# Substitutions in a minibinder against a DUF1851 domain-containing protein

The target was a DUF1851 domain-containing protein.

Target sequence: MSLKPTWADLIIEGFDPEDTTWCLSRWTWLVSGPVSPVFLSKFGDWFLRRPDGTVQRLDILEGTLTTVASSPDALQVHLNEREWQEAHLRSPLVHELYLQGKVPGQGQCYAVAPPPVLGGRLEADSILVLDIPVWQNICVQSLHQAAERSRKRWWLFWRR

Starting binder sequence: MKLILEIKAKPEQAEKLRKTLIEVFGVDDEEAFKVFDEAVEKGKDVYLEVDENGKTVVYPEDER

Predicted structure:
Amino acid sequence: MSLKPTWADLIIEGFDPEDTTWCLSRWTWLVSGPVSPVFLSKFGDWFLRRPDGTVQRLDILEGTLTTVASSPDALQVHLNEREWQEAHLRSPLVHELYLQGKVPGQGQCYAVAPPPVLGGRLEADSILVLDIPVWQNICVQSLHQAAERSRKRWWLFWRR
Amino acid sequence: MKLILEIKAKPEQAEKLRKTLIEVFGVDDEEAFKVFDEAVEKGKDVYLEVDENGKTVVYPEDER
């Protein structure tokens, strides 16, 4: 067993195209405009290429969308950089989970129990493996409801 | 924050989703599992409410 995982051990490629379409359609309230999915993190975060070649990371736990590579070539370089892997792929945690025998199968990812929106901590003892669409459905609904509650309070403020 | 999660369950997925209720959300109420199992058998969606204290309620979609 390698003591250090490669970037290939830190991502999910080849996820089902129909499930990808379904999952991404649920995120359109946060992710506007054309994207091409590149891969997922082991935690189900999406890495999405824009028409200008930039790559954005959709963090499905926090509901944030950030640019993490300026081009596909830059992304390929970053995938081999330890600090980039730690920041965007959570490599130390993935390594710990693998050593515990928690390895996602085809169509699966890591999930946090309870979800962070309910106070769960992103720690190996709180992590289990779920089917990607199940985890995506939990995360997208949780974050969308939180976002709508914030928007509704904003509208109520302006009505007064 | 109170969450209301829609869970779409086909009969072939029911066991996995039941485990999700237990392992992810800590559902431990036998009445909740009866509601879940009955809703899946009838082809209804299941809703999971989780309040700010972590207490859970499981109920089927309303028929209209």

All structures and effects on binding described here were computed, and none was measured.

## The first strand and first helix

The first mutant changed L to R at position 5, on the binder's first strand, where the leucine lay against target Q141. Predicted affinity fell sharply, and the starting design remained the parent. The mutant could not be placed reliably on the target, suggesting that a long, charged side chain fitted poorly here.

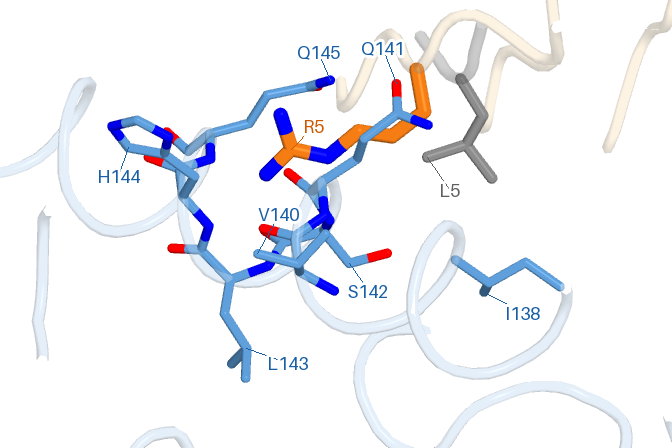
L to R at position 5, laid onto the parent's pose, with the old side chain gray, the new one orange, and target residues including I138, Q141 and S142 blue. The close-ups each come from a single predicted structure, whose polar contacts are dashed; a bond that most other predictions lack is treated as absent in the text.

In the first helix, Q to E at position 13 altered a residue with no steady hold on the target. Predicted affinity was essentially unchanged, and the parent was retained. The glutamate found no partner either, which probably explains why its charge mattered little.

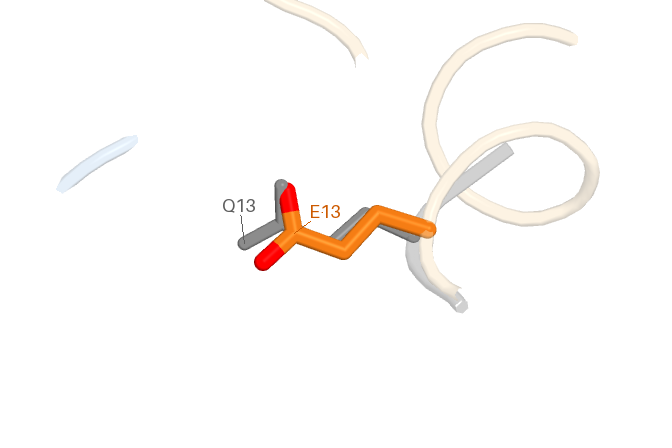
Q to E at position 13, with no target residue near enough to show.

Further along that helix, T to I at position 20 replaced a threonine that grazed target L130, V134 and I138. Predicted affinity was lower. Isoleucine settled against L130 and V134, but binder M1 lost target Q145. The extra bulk may have disturbed how the binder sat.

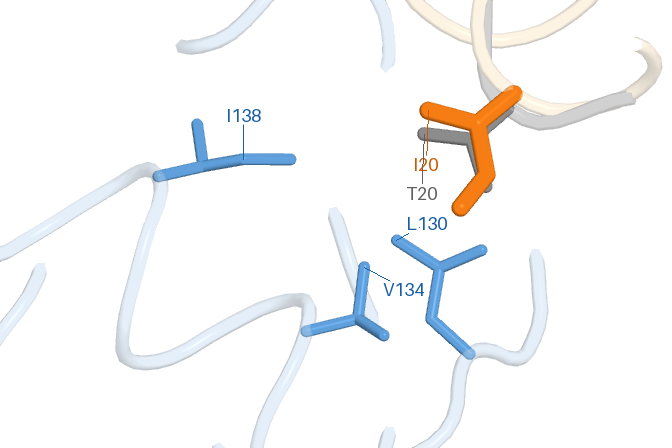
T to I at position 20, beside target L130, V134 and I138.

On the first strand, L to Y at position 3 exchanged a leucine resting on target L118 and S142. This mutant was expected to be a much weaker binder. Tyrosine kept S142 and reached V117 and R149 but left L118, while binder M1 and V24 lost target A146 and A113, respectively. The large, polar-tipped ring apparently could not sit where leucine had.

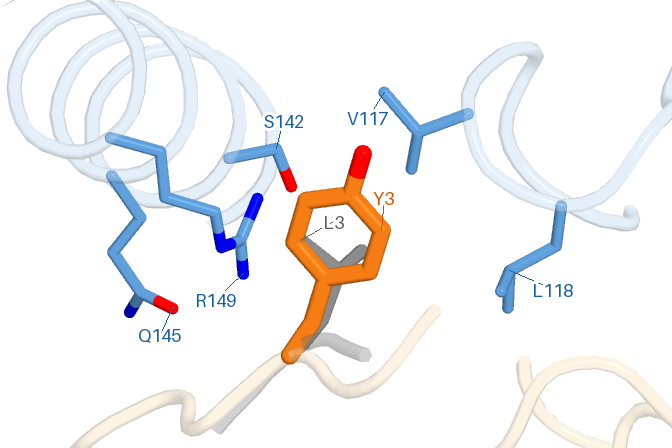
L to Y at position 3, with target V117, L118, S142 and R149.

With L to V at position 5, the side chain touching target Q141 became shorter. Predicted affinity fell. Valine only brushed target I138, Q141, S142 and Q145, and binder M1 and V24 shed contacts. Being hydrophobic was seemingly insufficient without leucine's reach.

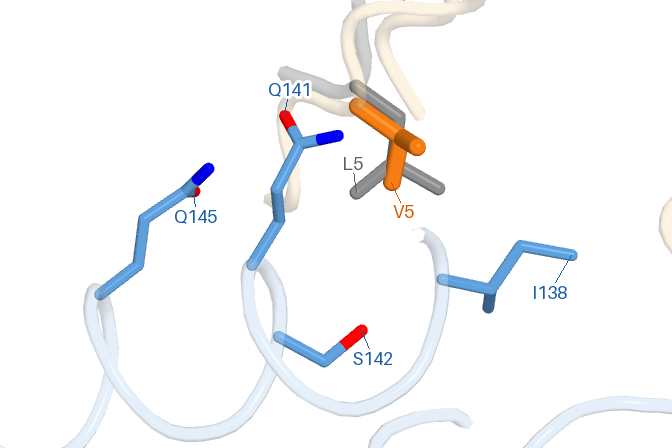
L to V at position 5, near target I138, Q141, S142 and Q145.

The substitution of L to F at position 3 put a nonpolar ring where leucine met target L118 and S142. Predicted affinity was lower than the parent's. Phenylalanine held only S142, and although binder L5 gained target I138, M1 lost target Q145. Both aromatic replacements gave up L118, which suggests that leucine's shape mattered.

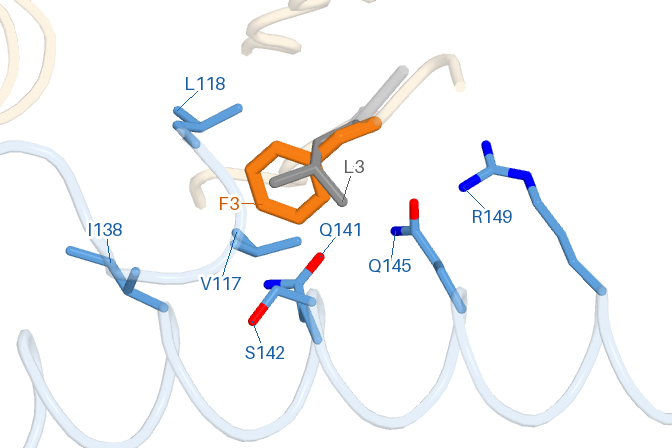
L to F at position 3, among target residues including L118, S142 and Q145.

Next came E to G at position 6, a first-strand residue whose backbone hydrogen-bonded to target N137 and Q141. Predicted affinity fell steeply, and no dependable pose emerged. Glycine can make the same backbone bonds, so its flexibility may have unsettled the strand that presented them.

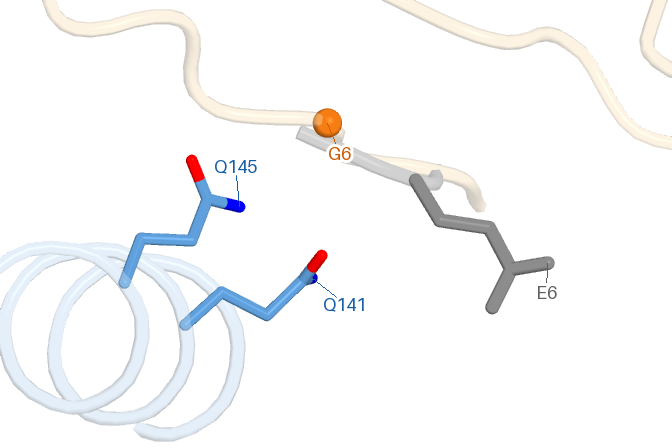
E to G at position 6, overlaid on the parent's pose near target Q141 and Q145.

## The N-terminus and the surrounding strands and helix

One mutant combined L to W at position 5, L to Q at position 17 in the first helix, and V to I at position 50 in the second strand. The original residues touched target Q141, V134 and L118, respectively. It was expected to be a weaker binder. Tryptophan spread over target V117, L118 and I138 and hydrogen-bonded to S142, while binder L3 traded L118 and S142 for V117 and Q145. Binder I50 kept its contact, but Q17 made none that lasted. Displacement of L3 or loss of the hydrophobic L17 could have been responsible, but the effects were not separated.

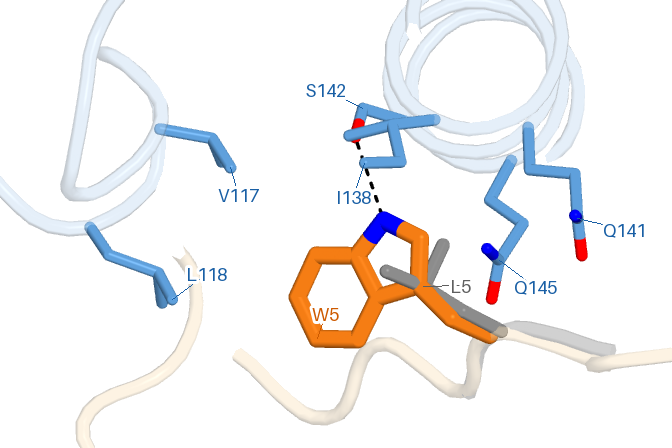
L to W at position 5, with target V117, L118, I138 and S142.

Another joined K to L at position 2, L to Q at position 5 and E to S at position 6. In the parent, the backbone of K2, in the N-terminal loop, bonded to target R149, L5 touched target Q141, and the E6 backbone bonded to target N137 and Q141. Predicted affinity was far lower. Without a trustworthy pose, no contacts could explain this, though a polar residue at position 5 is one suspect.

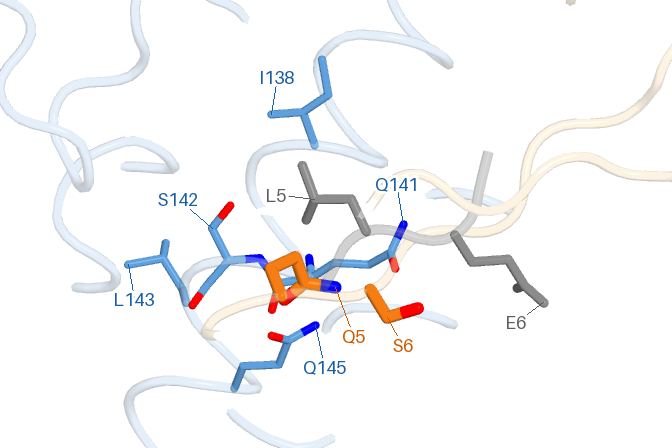
L to Q at position 5 and E to S at position 6, laid onto the parent's pose by target I138, Q141, S142 and Q145.

K to G at position 2 and L to E at position 3 were then paired with E to L at position 23. These affected the backbone bond to target R149, the leucine on target L118 and S142, and a first-helix glutamate that skimmed target A113 and L128. Predicted affinity fell a long way, and the binder's placement was uncertain. A charge beside L118 may have been costly, although no substitution was isolated.

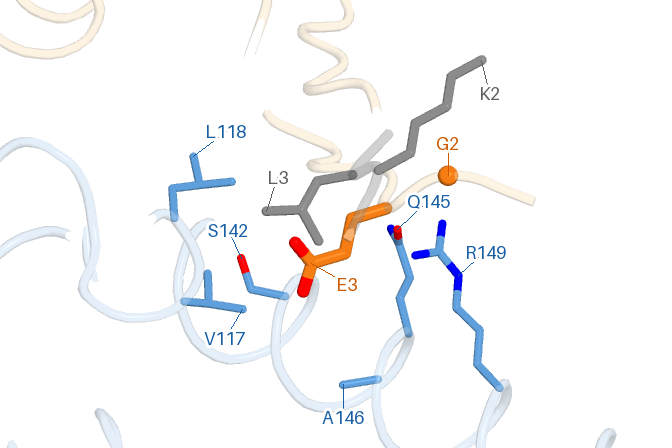
L to E at position 3 and K to G at position 2, superposed on the parent's pose near target L118, S142 and R149.

The following mutant carried K to E at position 2, L to Q at position 17 and V to Q at position 50, where the parent engaged target R149, V134 and L118, respectively. A much weaker binder was predicted. E2 formed a salt bridge with R149, but Q17 had no stable contact, Q50 scarcely reached L118, and binder L3 also left L118 as the first strand's contacts rearranged. The ion pair probably could not repay the loss of hydrophobic side chains.

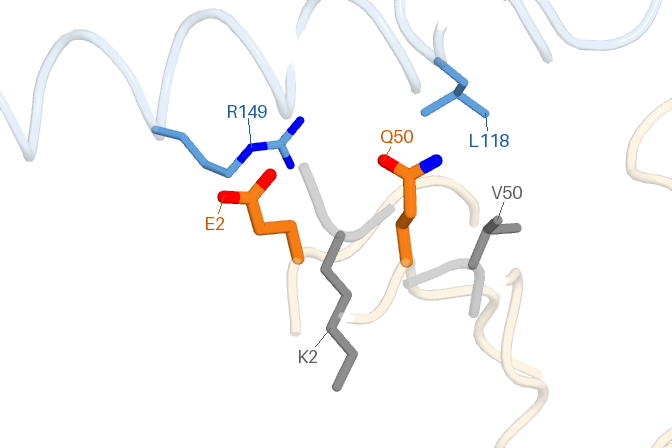
K to E at position 2 and V to Q at position 50, with target L118 and R149.

Still on the starting design, K to N at position 8 accompanied L to Y at position 17 and K to N at position 55. The leucine lay on target V134, while the lysines, in a loop and the third strand, had no persistent target partners. Predicted affinity rose, and this mutant became the parent. Tyrosine kept V134 and added a hydrogen bond to target N137, whereas neither asparagine engaged the target. Binder L3 gained target Q145, and V24 lost target L130. Tyrosine offered both packing surface and a polar tip, making it a plausible cause, but it was never tested alone.

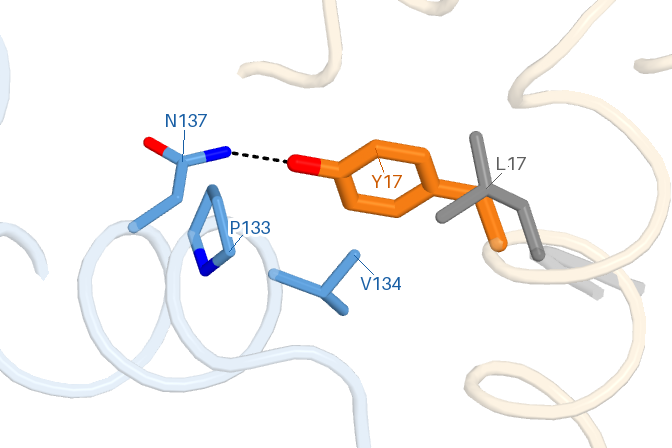
L to Y at position 17, beside target P133, V134 and N137.

## An outlying loop and the first strand

D to A at position 45 removed a charge from a binder loop residue with no lasting target contact. Predicted affinity was higher, and the substitution was carried forward. Alanine did not engage the target either, yet binder K19 now lay against target L130 and hydrogen-bonded to the backbone of V129. The effect was presumably indirect, and the contacts do not show how it arose.

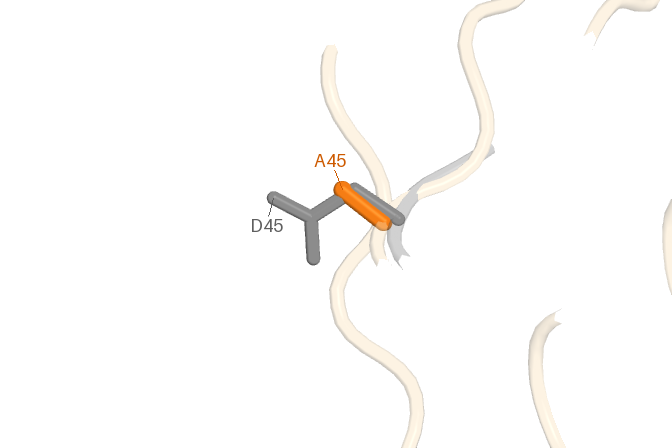
D to A at position 45, with no target residue within drawing distance.

L to E at position 5 introduced an acid where leucine leaned on target Q141. Predicted affinity fell far below the new parent's. The glutamate made no steady contact and the binder shifted, with M1 leaving target Q145, A146 and R149 for Q141. Together with the arginine result, this suggests that the site tolerated neither charge.

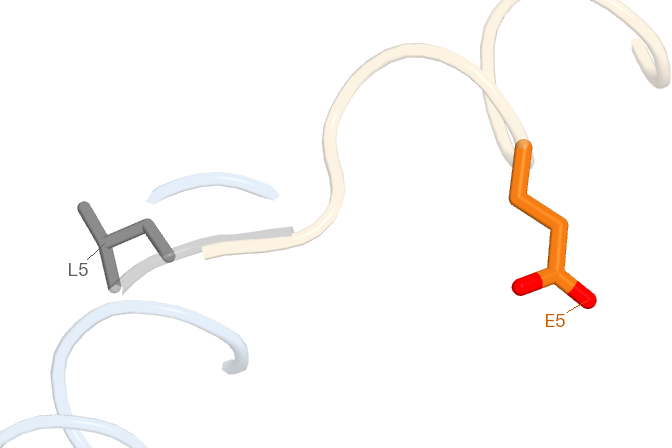
L to E at position 5, with the parent laid onto the new pose and no target residue close enough to draw.

E to Y at position 6 changed the side chain of the residue whose backbone bonded to target N137 and Q141. Predicted affinity stayed about level, so the parent kept its glutamate. Both bonds survived. Set against glycine, this implies that the position needed to support the strand's shape more than to supply a particular side chain.

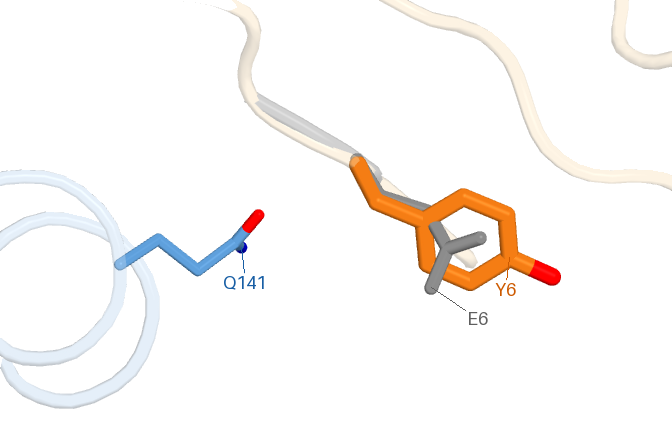
E to Y at position 6, next to target Q141.

## The packing face of the first helix

F to W at position 25 enlarged a ring nestled against target P115, L118 and I138. The mutant was expected to be a far weaker binder. Tryptophan touched the same residues, but binder Y17 lost its bond to target N137, T20 lost target V134, and V24 exchanged target L128 for I138. The bigger ring likely levered the helix out of position.

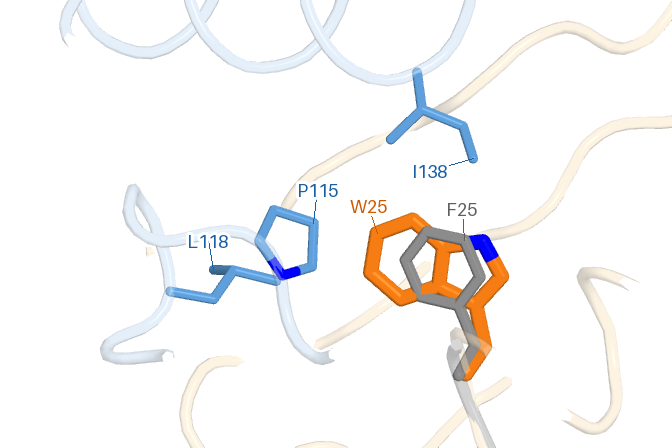
F to W at position 25, against target P115, L118 and I138.

T to A at position 20 trimmed a threonine that, in this parent, rested on target V134 and I138. Predicted affinity rose, and alanine was kept. It sat against target L130, while binder F25 lost target L118. Since the larger isoleucine had lowered predicted affinity in the starting design, a small nonpolar residue may have let the helix seat more comfortably.

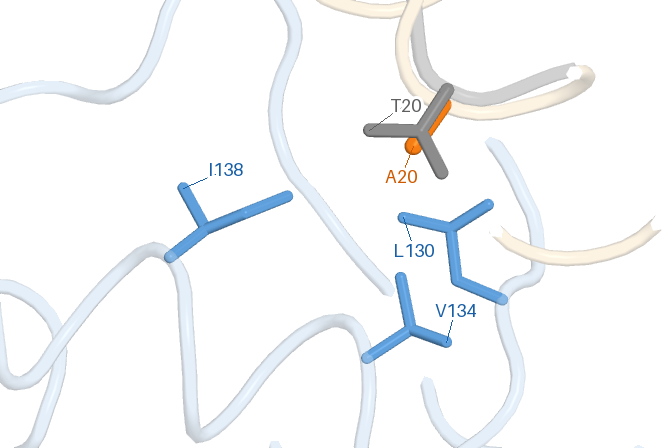
T to A at position 20, with target L130, V134 and I138.

## The whole interface

That mutant was the best design overall, with a confidently modelled interface and a predicted affinity far higher than at the start. It carried K to N at positions 8 and 55, L to Y at position 17, T to A at position 20 and D to A at position 45.

Final binder sequence: MKLILEINAKPEQAEKYRKALIEVFGVDDEEAFKVFDEAVEKGKAVYLEVDENGNTVVYPEDER

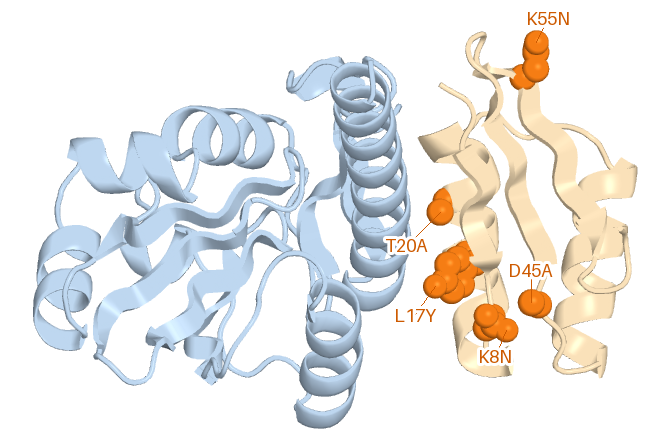
The final complex, with the target pale blue, the binder pale orange, and side chains that differ from the start as orange spheres.

On the binder's first strand, the predictions favored leucines at positions 3 and 5, facing target L118, Q141 and S142. They also favored a steady backbone at positions 4 and 6, bonded to target N137, Q141 and Q145, with either glutamate or tyrosine serving at position 6. Binder M1 and V50 added nonpolar packing nearby.

On the first helix, they favored a small residue at position 20 and phenylalanine over tryptophan at position 25. Tyrosine at position 17, reaching target V134 and N137, was favored as part of a combination, and alanine in the loop at position 45 was favored on its own. Binder K16 paired with target D131, K19 bonded to target V129, and V24 covered target A113, P115 and L128, though these positions were never varied.

The predictions argued against charged or shortened side chains at position 5, aromatic rings at position 3, glycine at position 6 and extra bulk at positions 20 and 25. Glutamine at positions 17 and 50 was disfavored only in the company of other substitutions. Overall, they preferred nonpolar side chains sized to fit over larger ones that disturbed their neighbors.